# Tuning a minibinder against a leucine-responsive regulatory protein

## The starting design

The target is the leucine-responsive regulatory protein from Actinomycetes: MELDELDRAILRELQKDARRTNRDLAAAVGVAPSTSLERVRSLRERGVLRGYRAEVDLEAIGRGIQAMISVRIRPPSRRNIEAFREWAARLPDTVGVFVTSGNKDFLLHVAVPDTDGLYAFVIDRLTERPEVADVETSVVYEHVRAPAIEPVRPPRPHTGDRGRGSRPG

The starting design is a helical minibinder of 70 residues: SEEIRRVIKAMEELLKENPNMPKKLREMAEELLKVLKKLDKDGTPRQKKMALSIFKDFLRTFRAYAKRNQ

Here is the predicted structure of the unmutated complex.
């Protein structure tokens, strides 16, 4: 699906502040309110805009330790991979689950209250799964997020040396 | 079994040899030591393997922090 410059501007503004009114959004991107409303609806219908979420300070809600946990599954059958993914995603401490290629099969982002909580997650929760073979744990000291992710720009239209059309005007 | 006891001794020595260890790292080391001692008594082989992995990850963290604070 191609995104035009208006789509890009709308996506940029919504990533910065999704709670602004449609009127404020329209003003920020330089269109009539009906135009921005229609474009937001279109972006949602196309699945480009997948939803809205509050960002929460994990430390402020009592989860002062974050970690990335790499997990290797053995045997790496589809059944084991799917079962582990579903199980891990439901755990209260799991912030996110990445299914990865390479030496490990998963990368878990977890947020726990303290070091005891981290060790209990790795030692007790993960060992409940017989398919878990190997684990590596890295404590997250800092997480920097981009304020907005820009869509890639389409390749500049080539014009072919002789095929650049003469345009009236 | 014998590995976990060697690690317990190594952790005890690390805590003794680093009296100026930053508070956060000391708390992590002390908690890991407590966990290792519990697993030495009642841990499954898989739990012990996970604890040894955590020890390796802790050493990596400790070395990186020490370099930053010299």
């Amino acid at each position: 699906m191609e995104l035009d410059e208006l789509d890009r501007a709308i996506l940029r503004e919504l990533q910065k502040d999704a709670r602004r009114t449609n009127r404020d959004l329209a003003a920020a991107v330089g269109v009539a309110p009906s135009t921005s409303l229609e474009r937001v609806r279109s972006l949602r219908e196309r699945g480009v805009l997948r939803g809205y979420r509050a960002e929460v300070d994990l430390e402020a809600i009592g989860r002062g330790i974050q970690a990335m946990i790499s997990v290797r599954i053995r045997p790496p059958s589809r059944r084991n991979i799917e079962a582990f993914r579903e199980w891990a995603a439901r755990l209260p401490d799991t912030v996110g689950v990445f299914v990865t290629s390479g030496n490990k099969d998963f990368l878990l982002h977890v947020a726990v209250p303290d070091t005891d909580g981290l060790y209990a997650f790795v030692i007790d929760r993960l060992t409940e799964r017989p398919e878990v073979a190997d684990v590596e744990t890295s404590v997250v000291y800092e997480h920097v997020r981009a304020p907005a992710i820009e869509p890639v720009r389409p390749p500049r239209p080539h014009t072919g040396d002789r095929g650049r059309g003469s345009r009236p005007g | 079994s014998e590995e976990i006891r060697r690690v317990i001794k190594a952790m005890e020595e690390l805590l003794k040899e680093n009296p100026n260890m930053p508070k956060k790292l000391r708390e992590m080391a002390e908690e890991l030591l407590k966990v290792l001692k519990k697993l030495d008594k009642d841990g499954t082989p898989r739990q012990k393997k996970m604890a040894l992995s955590i020890f390796k990850d802790f050493l990596r963290t400790f070395r990186a922090y020490a370099k930053r604070n010299q």

All structures and binding effects described here are predicted by computer, and none is measured in a laboratory.

The binder sits against a target helix bearing Tyr119, Val122, Ile123 and Thr127, and the strand beside it, around Val135 and Thr137. From binder helix 2, Met28, Glu31, Leu32 and Val35 gather around Tyr119. From helix 3, Met50 and Ile54 cover the hydrophobic face of the target helix, while Arg46, Lys49, Ser53 and Asp57 form hydrogen bonds to the target's backbone.

Each round makes one or more swaps in the template, the best design so far. Residues numbered above 100 belong to the target, and the rest to the binder unless stated otherwise.

## Helix 3 and the target's backbone

Round 1 combines p.Arg46Asn, p.Ala51Ile and p.Asp57Ala. Arg46 hydrogen-bonds to the target backbone at Thr127, Arg129 and Val132, Ala51 grazes Ile123, and Asp57 bonds to the backbone of Thr137. With these swaps, the binder is predicted to bind far less readily. No reliable pose emerges. Asparagine probably lacks arginine's reach and alanine has no side chain hydrogen bonding, but the blame cannot be divided.

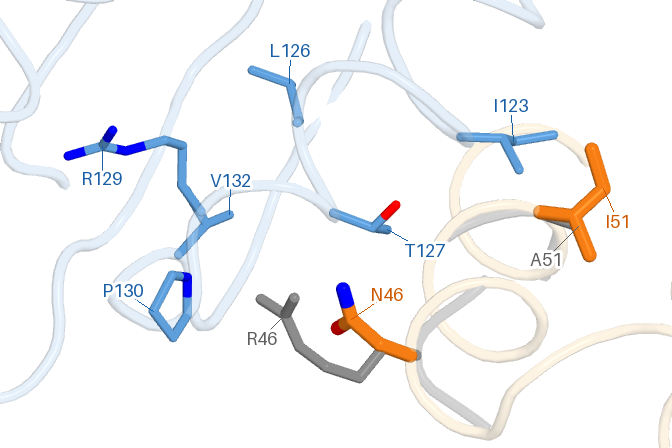
p.Arg46Asn and p.Ala51Ile overlaid on the template's pose near Ile123, Thr127, Arg129 and Val132, with old side chains gray, new ones orange and target residues blue. In every panel, a dashed line is a polar contact in that particular model; the text goes by what most predictions agree on, which may be fewer bonds.

Round 2 pairs p.Lys49Ala with p.Ser53Pro. Lys49 forms a salt bridge with the target's Asp134 and bonds to the backbone of Ala133, while Ser53 bonds to the backbone of Val135. In the modelling, the pair appears to compromise binding severely, and the binder has no dependable placement. Both polar side chains are gone, and proline may also distort helix 3.

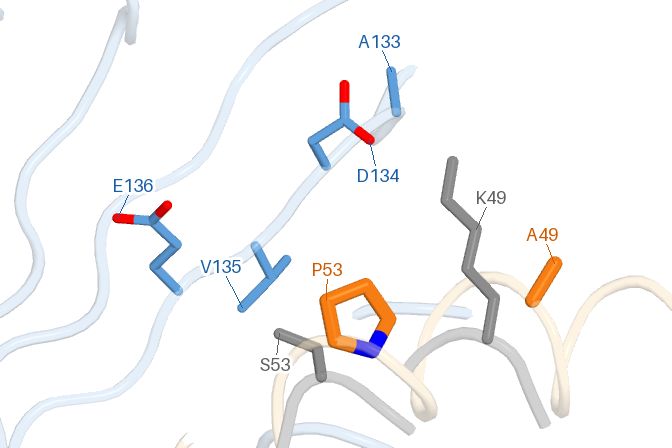
p.Lys49Ala and p.Ser53Pro overlaid on the template's pose beside Ala133, Asp134 and Val135.

## The hydrophobic patch and its borders

Round 3 tests p.Ile54Leu alone. Ile54 rests against the target's Tyr119, Val122 and Ile123. If the swap goes ahead, the template is predicted to be outperformed, so Leu54 is carried forward. It keeps those contacts and adds Thr137, although Arg46 loses its bond to Thr127. Leucine branches farther from the backbone, which likely helps it span the target's helix and strand.

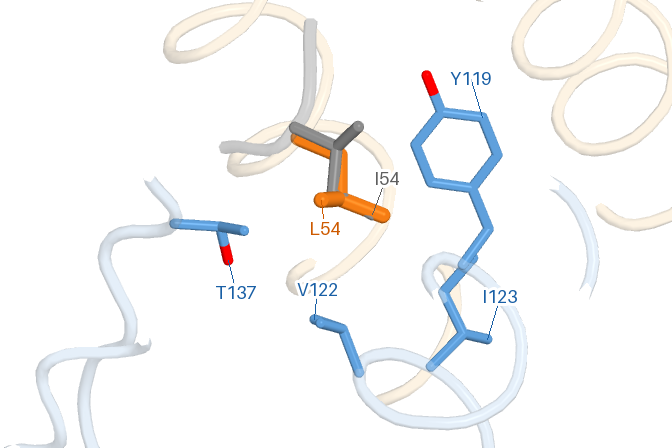
p.Ile54Leu among Tyr119, Val122, Ile123 and Thr137.

Round 4 brings p.Met28Val, p.Leu32Val and p.Leu54Asn. All three old residues contact the target's Tyr119, and Leu54 also covers Val122, Ile123 and Thr137. The combined change greatly hurts predicted binding, leaving no trustworthy pose. Shorter side chains on helix 2 and a polar amide at 54 plausibly leave the hydrophobic patch poorly covered.

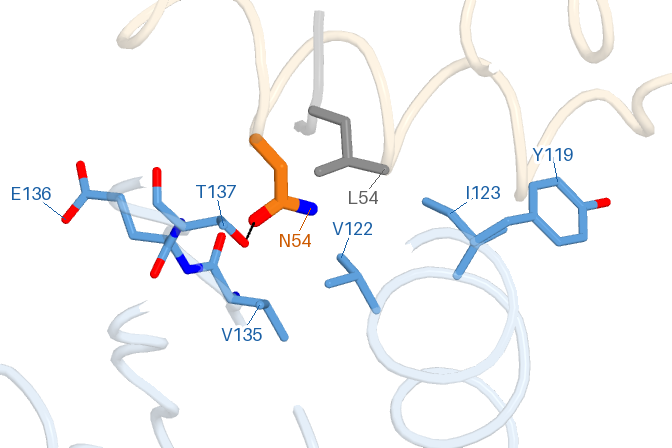
p.Leu54Asn beside Tyr119, Val122, Ile123 and Thr137.

Round 5 tries p.Glu31Arg, p.Ser53Val and p.Leu54Ala. Glu31 touches the target's Thr115, Tyr119 and similarly charged Asp116, Ser53 bonds to Val135, and Leu54 spans helix and strand. The binder is now expected to bind less readily. Arg31 gains a salt bridge with Asp116, but Val53 only brushes the strand and Lys49 loses its bonds. Ala54 leaves the helix for Val135 and a backbone bond with Thr137, while Phe55 takes up contact with Tyr119 and Val122. This rearrangement seems not to repay the losses.

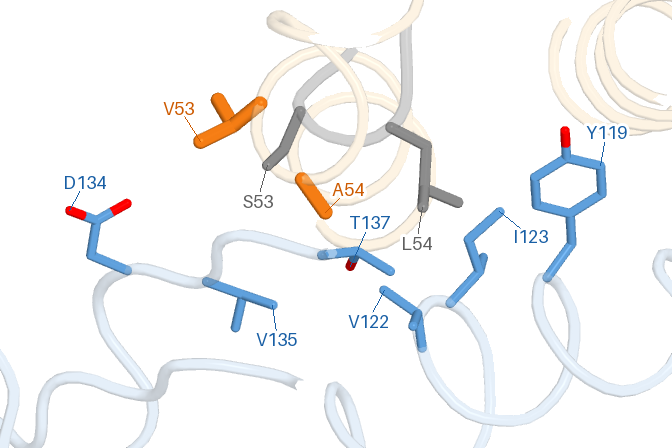
p.Leu54Ala and p.Ser53Val near Tyr119, Val122, Asp134, Val135 and Thr137.

Round 6 joins p.Gln47Ile to p.Leu54Asn. Gln47 lies against the target's Ile123 and hydrogen-bonds to Asp124, and Leu54 sits on the hydrophobic patch. By the computation, these swaps appear to weaken binding sharply. The pose is again unresolved. Asn54 is a reasonable suspect, being shared with round 4, but neither round isolates it.

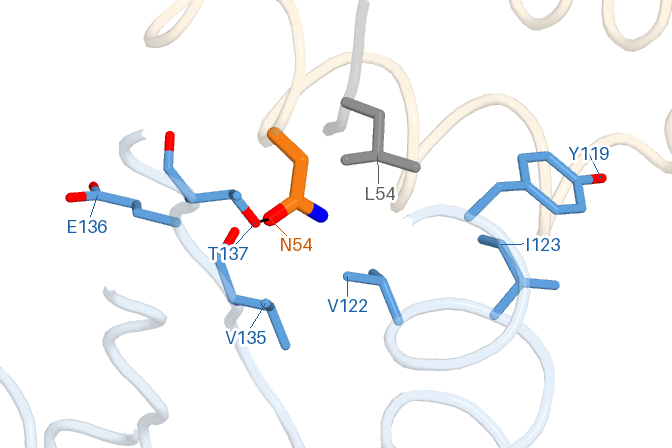
p.Leu54Asn facing Tyr119, Val122, Ile123 and Val135.

Round 7 makes p.Lys24Ile, p.Met50Val and p.Asp57Glu. Lys24 grazes the target's Ile65, Met50 contacts Val122, Ile123, Thr127 and Val135, and Asp57 meets Glu136 and Thr137. Against this variant, the template is predicted to remain the better binder. Ile24 finds no lasting partner, and Glu57 keeps the Thr137 bond. Val50 no longer reaches Val135, and Lys49 and Ser53 lose their bonds to the strand, suggesting that valine is too short to steady this side.

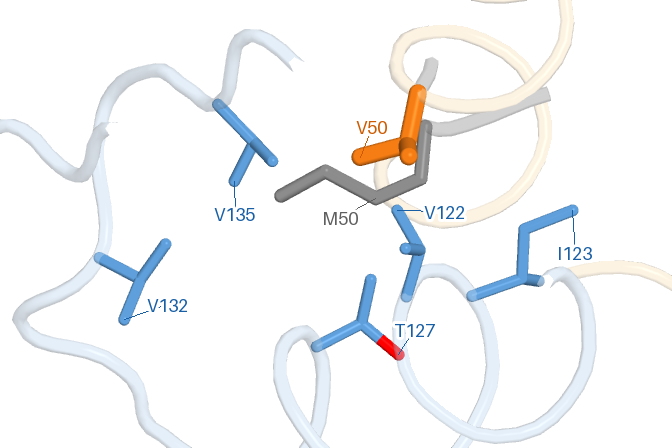
p.Met50Val among Val122, Ile123, Thr127 and Val135.

Round 8 couples p.Leu32Val with p.Lys49Asn. Leu32 leans on the target's Tyr119, and Lys49 holds Ala133 and Asp134. The change hurts computed binding badly. Val32 still touches Tyr119, but Met28 loses its backbone bond to that residue while gaining contact with Val139. Asn49, short and neutral, makes no persistent contact. The missing salt bridge may matter, though either swap could contribute.

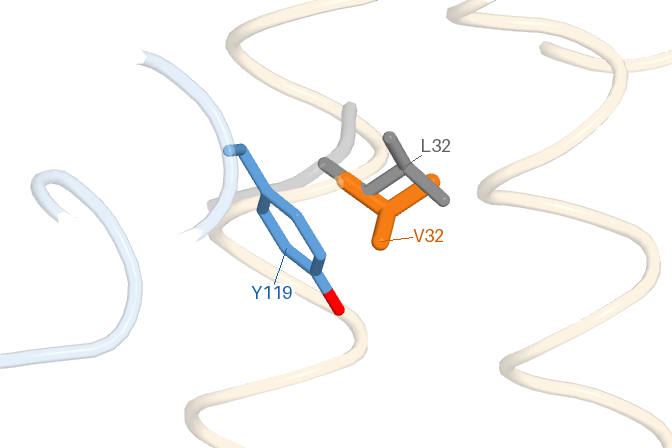
p.Leu32Val next to Tyr119.

Round 9 is p.Met50Gly alone. Met50 fills the space between the target's Val122, Ile123, Thr127 and Val135. With glycine there, the binder is predicted to bind much less readily, and it cannot be placed with confidence. Removing the side chain likely empties a hydrophobic pocket, and glycine's flexibility may loosen the helix too.

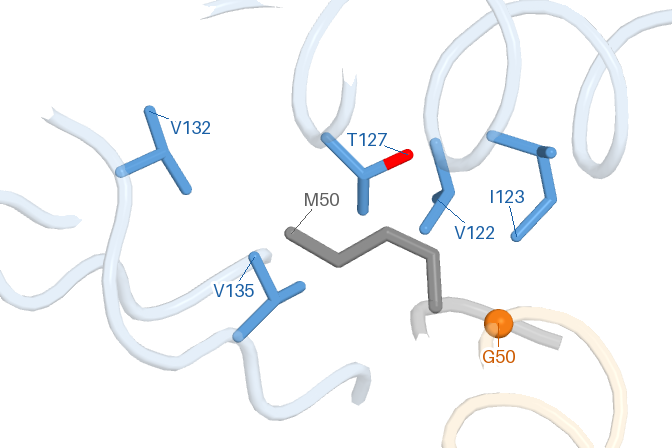
p.Met50Gly near Val122, Ile123, Thr127 and Val135.

## Along helix 3 and across to helix 2

Round 10 takes p.Ser53Pro by itself. The Ser53 hydroxyl bonds to the target backbone at Val135. In the models, the swap appears to damage binding heavily, and no credible pose remains. Proline lacks both the hydroxyl and the backbone NH that a helix uses, so it probably disrupts helix 3. This swap alone could account for round 2.

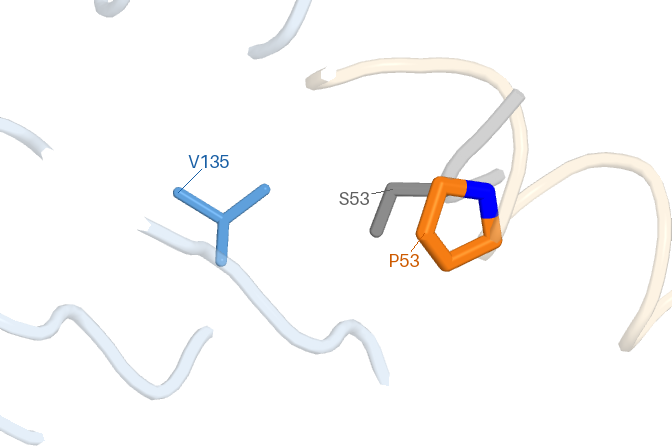
p.Ser53Pro opposite Val135.

Round 11 groups p.Glu31Arg, p.Arg46Leu and p.Leu54Lys. Glu31 sits near the target's Asp116, Arg46 bonds to the loop backbone at Arg129 and Val132, and Leu54 covers the hydrophobic patch. If these go ahead, the template is expected to be by far the better binder. The variant has no settled position. Leucine's side chain cannot bond to the loop, and lysine brings a charge to a greasy surface; either might be responsible.

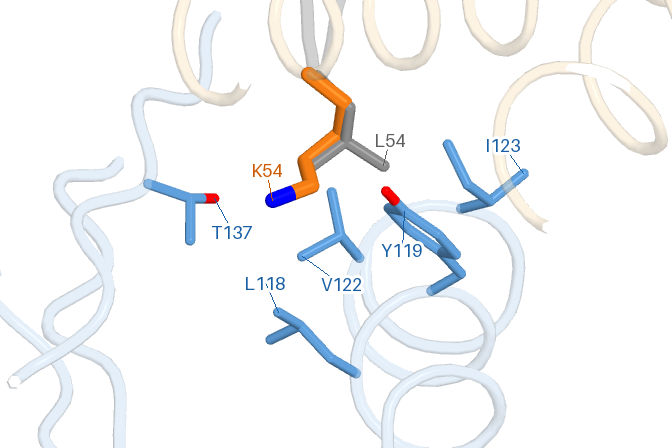
p.Leu54Lys beside Leu118, Tyr119, Val122 and Ile123.

Round 12 applies p.Lys24Trp and p.Leu54Ile. Lys24 only skims the target's Ile65, while Leu54 reaches from Tyr119 to Thr137. The change hurts predicted binding greatly. Trp24 meets Tyr141, Ile54 gives up Thr137, and the Lys49 salt bridge disappears. Undoing round 3 likely explains some of the drop, but the contacts do not clearly explain its size.

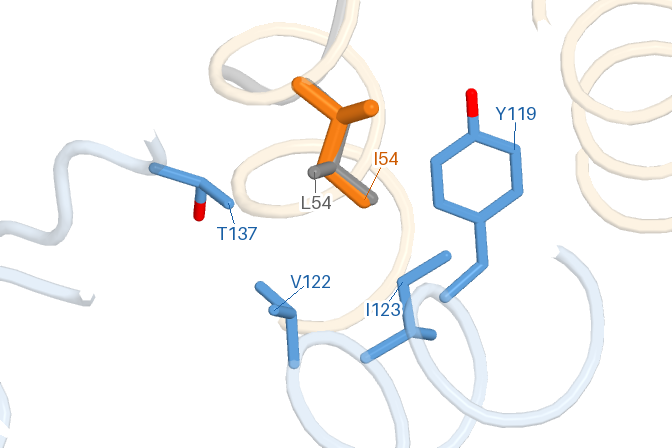
p.Leu54Ile among Tyr119, Val122, Ile123 and Thr137.

Round 13 tests p.Arg46Trp. Arg46 rests on the target's Thr127 and bonds to the backbone of Arg129 and Val132. The binder now binds less readily in the prediction. Trp46 stays against Thr127, but the loop bonds vanish, as does the Lys49 salt bridge. The loop's carbonyl oxygens probably prefer a flexible, positively charged donor to a rigid ring.

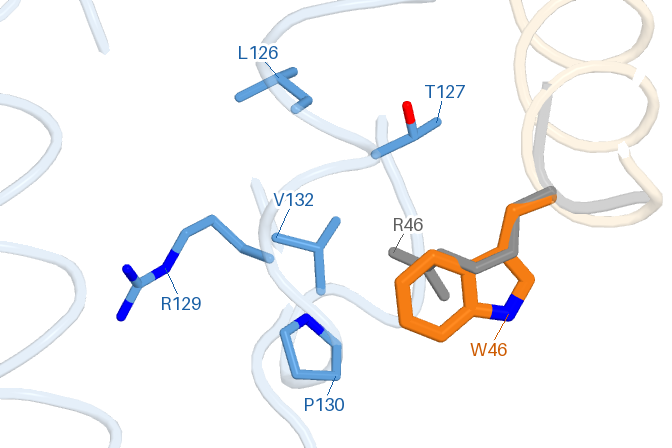
p.Arg46Trp near Thr127, Arg129 and Val132.

Round 14 introduces p.Met50Phe. Met50 contacts the target's Val122, Ile123, Thr127 and Val135. According to the computation, the swap appears to boost binding, and Phe50 joins the template. The ring trades Ile123 for Leu126 and Val132, apparently filling the pocket more fully. Ser53 loses its bond to Val135, so that bond seems dispensable, which points to helix disruption as proline's likelier fault.

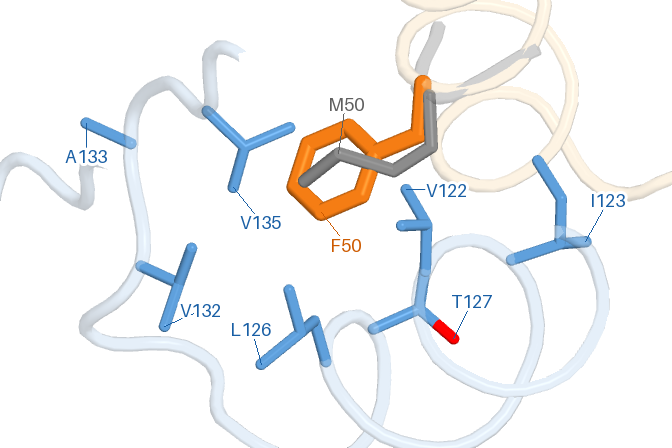
p.Met50Phe among Val122, Leu126, Thr127, Val132 and Val135.

## The rim of the site and the pocket

Round 15 pairs p.Lys24Leu with p.Glu31Thr. Lys24 has no stable partner in this template, and Glu31 touches the target's Thr115, Asp116 and Tyr119. With both in place, the template is predicted to be outperformed, and both are kept. Leu24 settles against Tyr141. Thr31 retains glutamate's contacts and hydrogen-bonds to Thr115, Lys34 forms a salt bridge with Asp116, and Ser53 regains its bond. Relief of charge repulsion and added hydrophobic contact may each contribute.

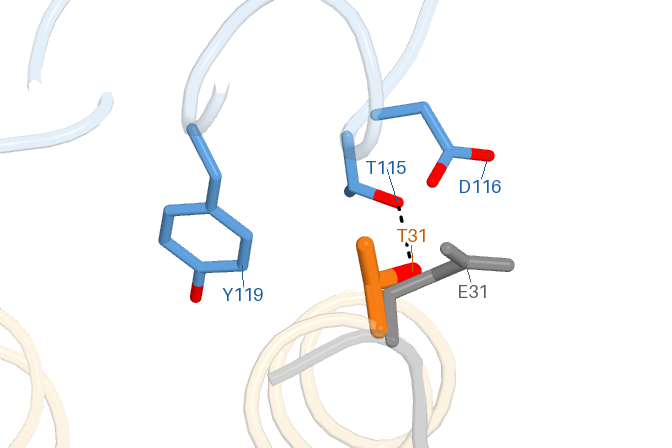
p.Glu31Thr beside Thr115, Asp116 and Tyr119.

Round 16 combines p.Gln47Asp, p.Phe50Tyr and p.Ala51Ile. Gln47 lies against the target's Ile123, Ala51 grazes it, and Phe50 occupies the pocket. The change is strongly harmful to modelled binding. Ile51 gains firmer contact with Ile123, but Asp47 hardly reaches Ile123 or Thr127. Tyr50 bonds to the Val132 backbone yet loses Val135, and Leu54 loses Thr137. The hydroxyl may shift the ring, or Asp47 may be repelled by the target's Asp124; the causes cannot be separated.

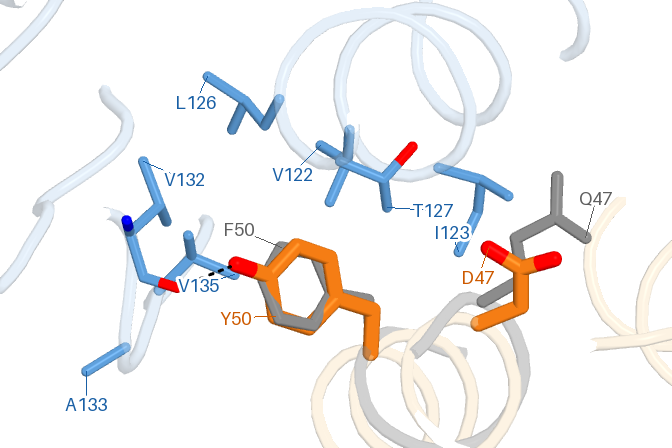
p.Phe50Tyr and p.Gln47Asp near Ile123, Thr127, Val132 and Val135.

Round 17 makes p.Met28Leu, p.Arg46Lys and p.Thr61Asp. Met28 touches the target's Val139 and bonds through its backbone to Tyr119, Arg46 holds the loop, and Thr61 brushes Tyr141. The binder is now predicted to bind more readily, and all three swaps stay. Leu28 adds Thr115, Lys46 preserves the loop bonds, and Asp61 remains peripheral. Elsewhere, Gln47 reaches Thr127, Phe50 reaches Ala133, and Arg60 bonds to the Thr137 backbone. The fit seems closer overall, though no single swap can be credited.

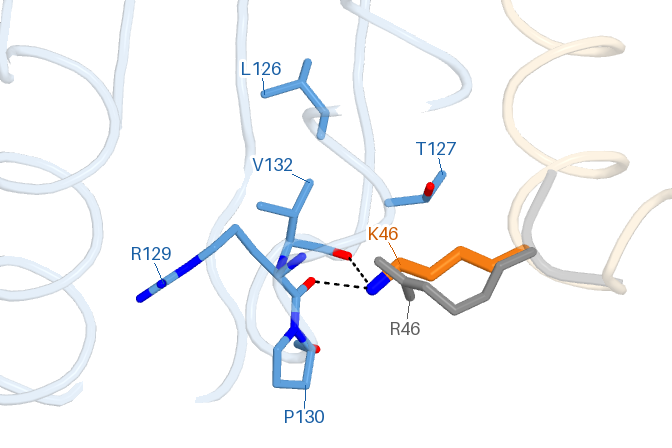
p.Arg46Lys near Thr127, Arg129 and Val132.

## The whole interface

The round 17 design is the best overall, with a confidently modelled interface and far better predicted binding than the start. It carries p.Lys24Leu, p.Met28Leu, p.Glu31Thr, p.Arg46Lys, p.Met50Phe, p.Ile54Leu and p.Thr61Asp.

Its sequence is: SEEIRRVIKAMEELLKENPNMPKLLRELAETLLKVLKKLDKDGTPKQKKFALSLFKDFLRDFRAYAKRNQ

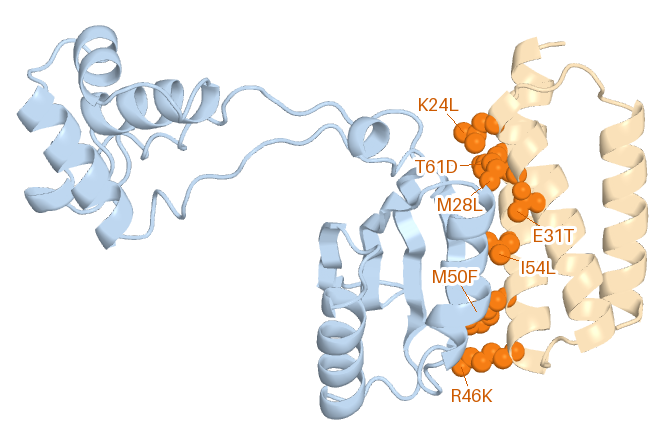
The final complex, with the target pale blue, the binder pale orange and side chains that differ from the start as orange spheres.

The predictions favor a hydrophobic centre with polar anchors around it. The clearest evidence, from single swaps, supports phenylalanine at binder position 50, in the pocket lined by the target's Val122, Leu126, Val132 and Val135, and leucine at 54, spanning Tyr119 to Thr137.

At the edge, they favor arginine or lysine at 46 for the target's loop backbone. Grouped swaps also suggest keeping Lys49 opposite Asp134 and a hydrogen-bond acceptor at 57 for Thr137. On helix 2, the best design places leucines at 24, 28 and 32 against Tyr141, Val139 and Tyr119, with neutral Thr31 and positive Lys34 beside Asp116.

The predictions argue against glycine at 50, proline at 53 and tryptophan at 46. Less directly, they discourage small, polar or charged side chains at 54, and valine or tyrosine at 50. A new salt bridge or hydrogen bond is not enough for a predicted gain when the central packing suffers.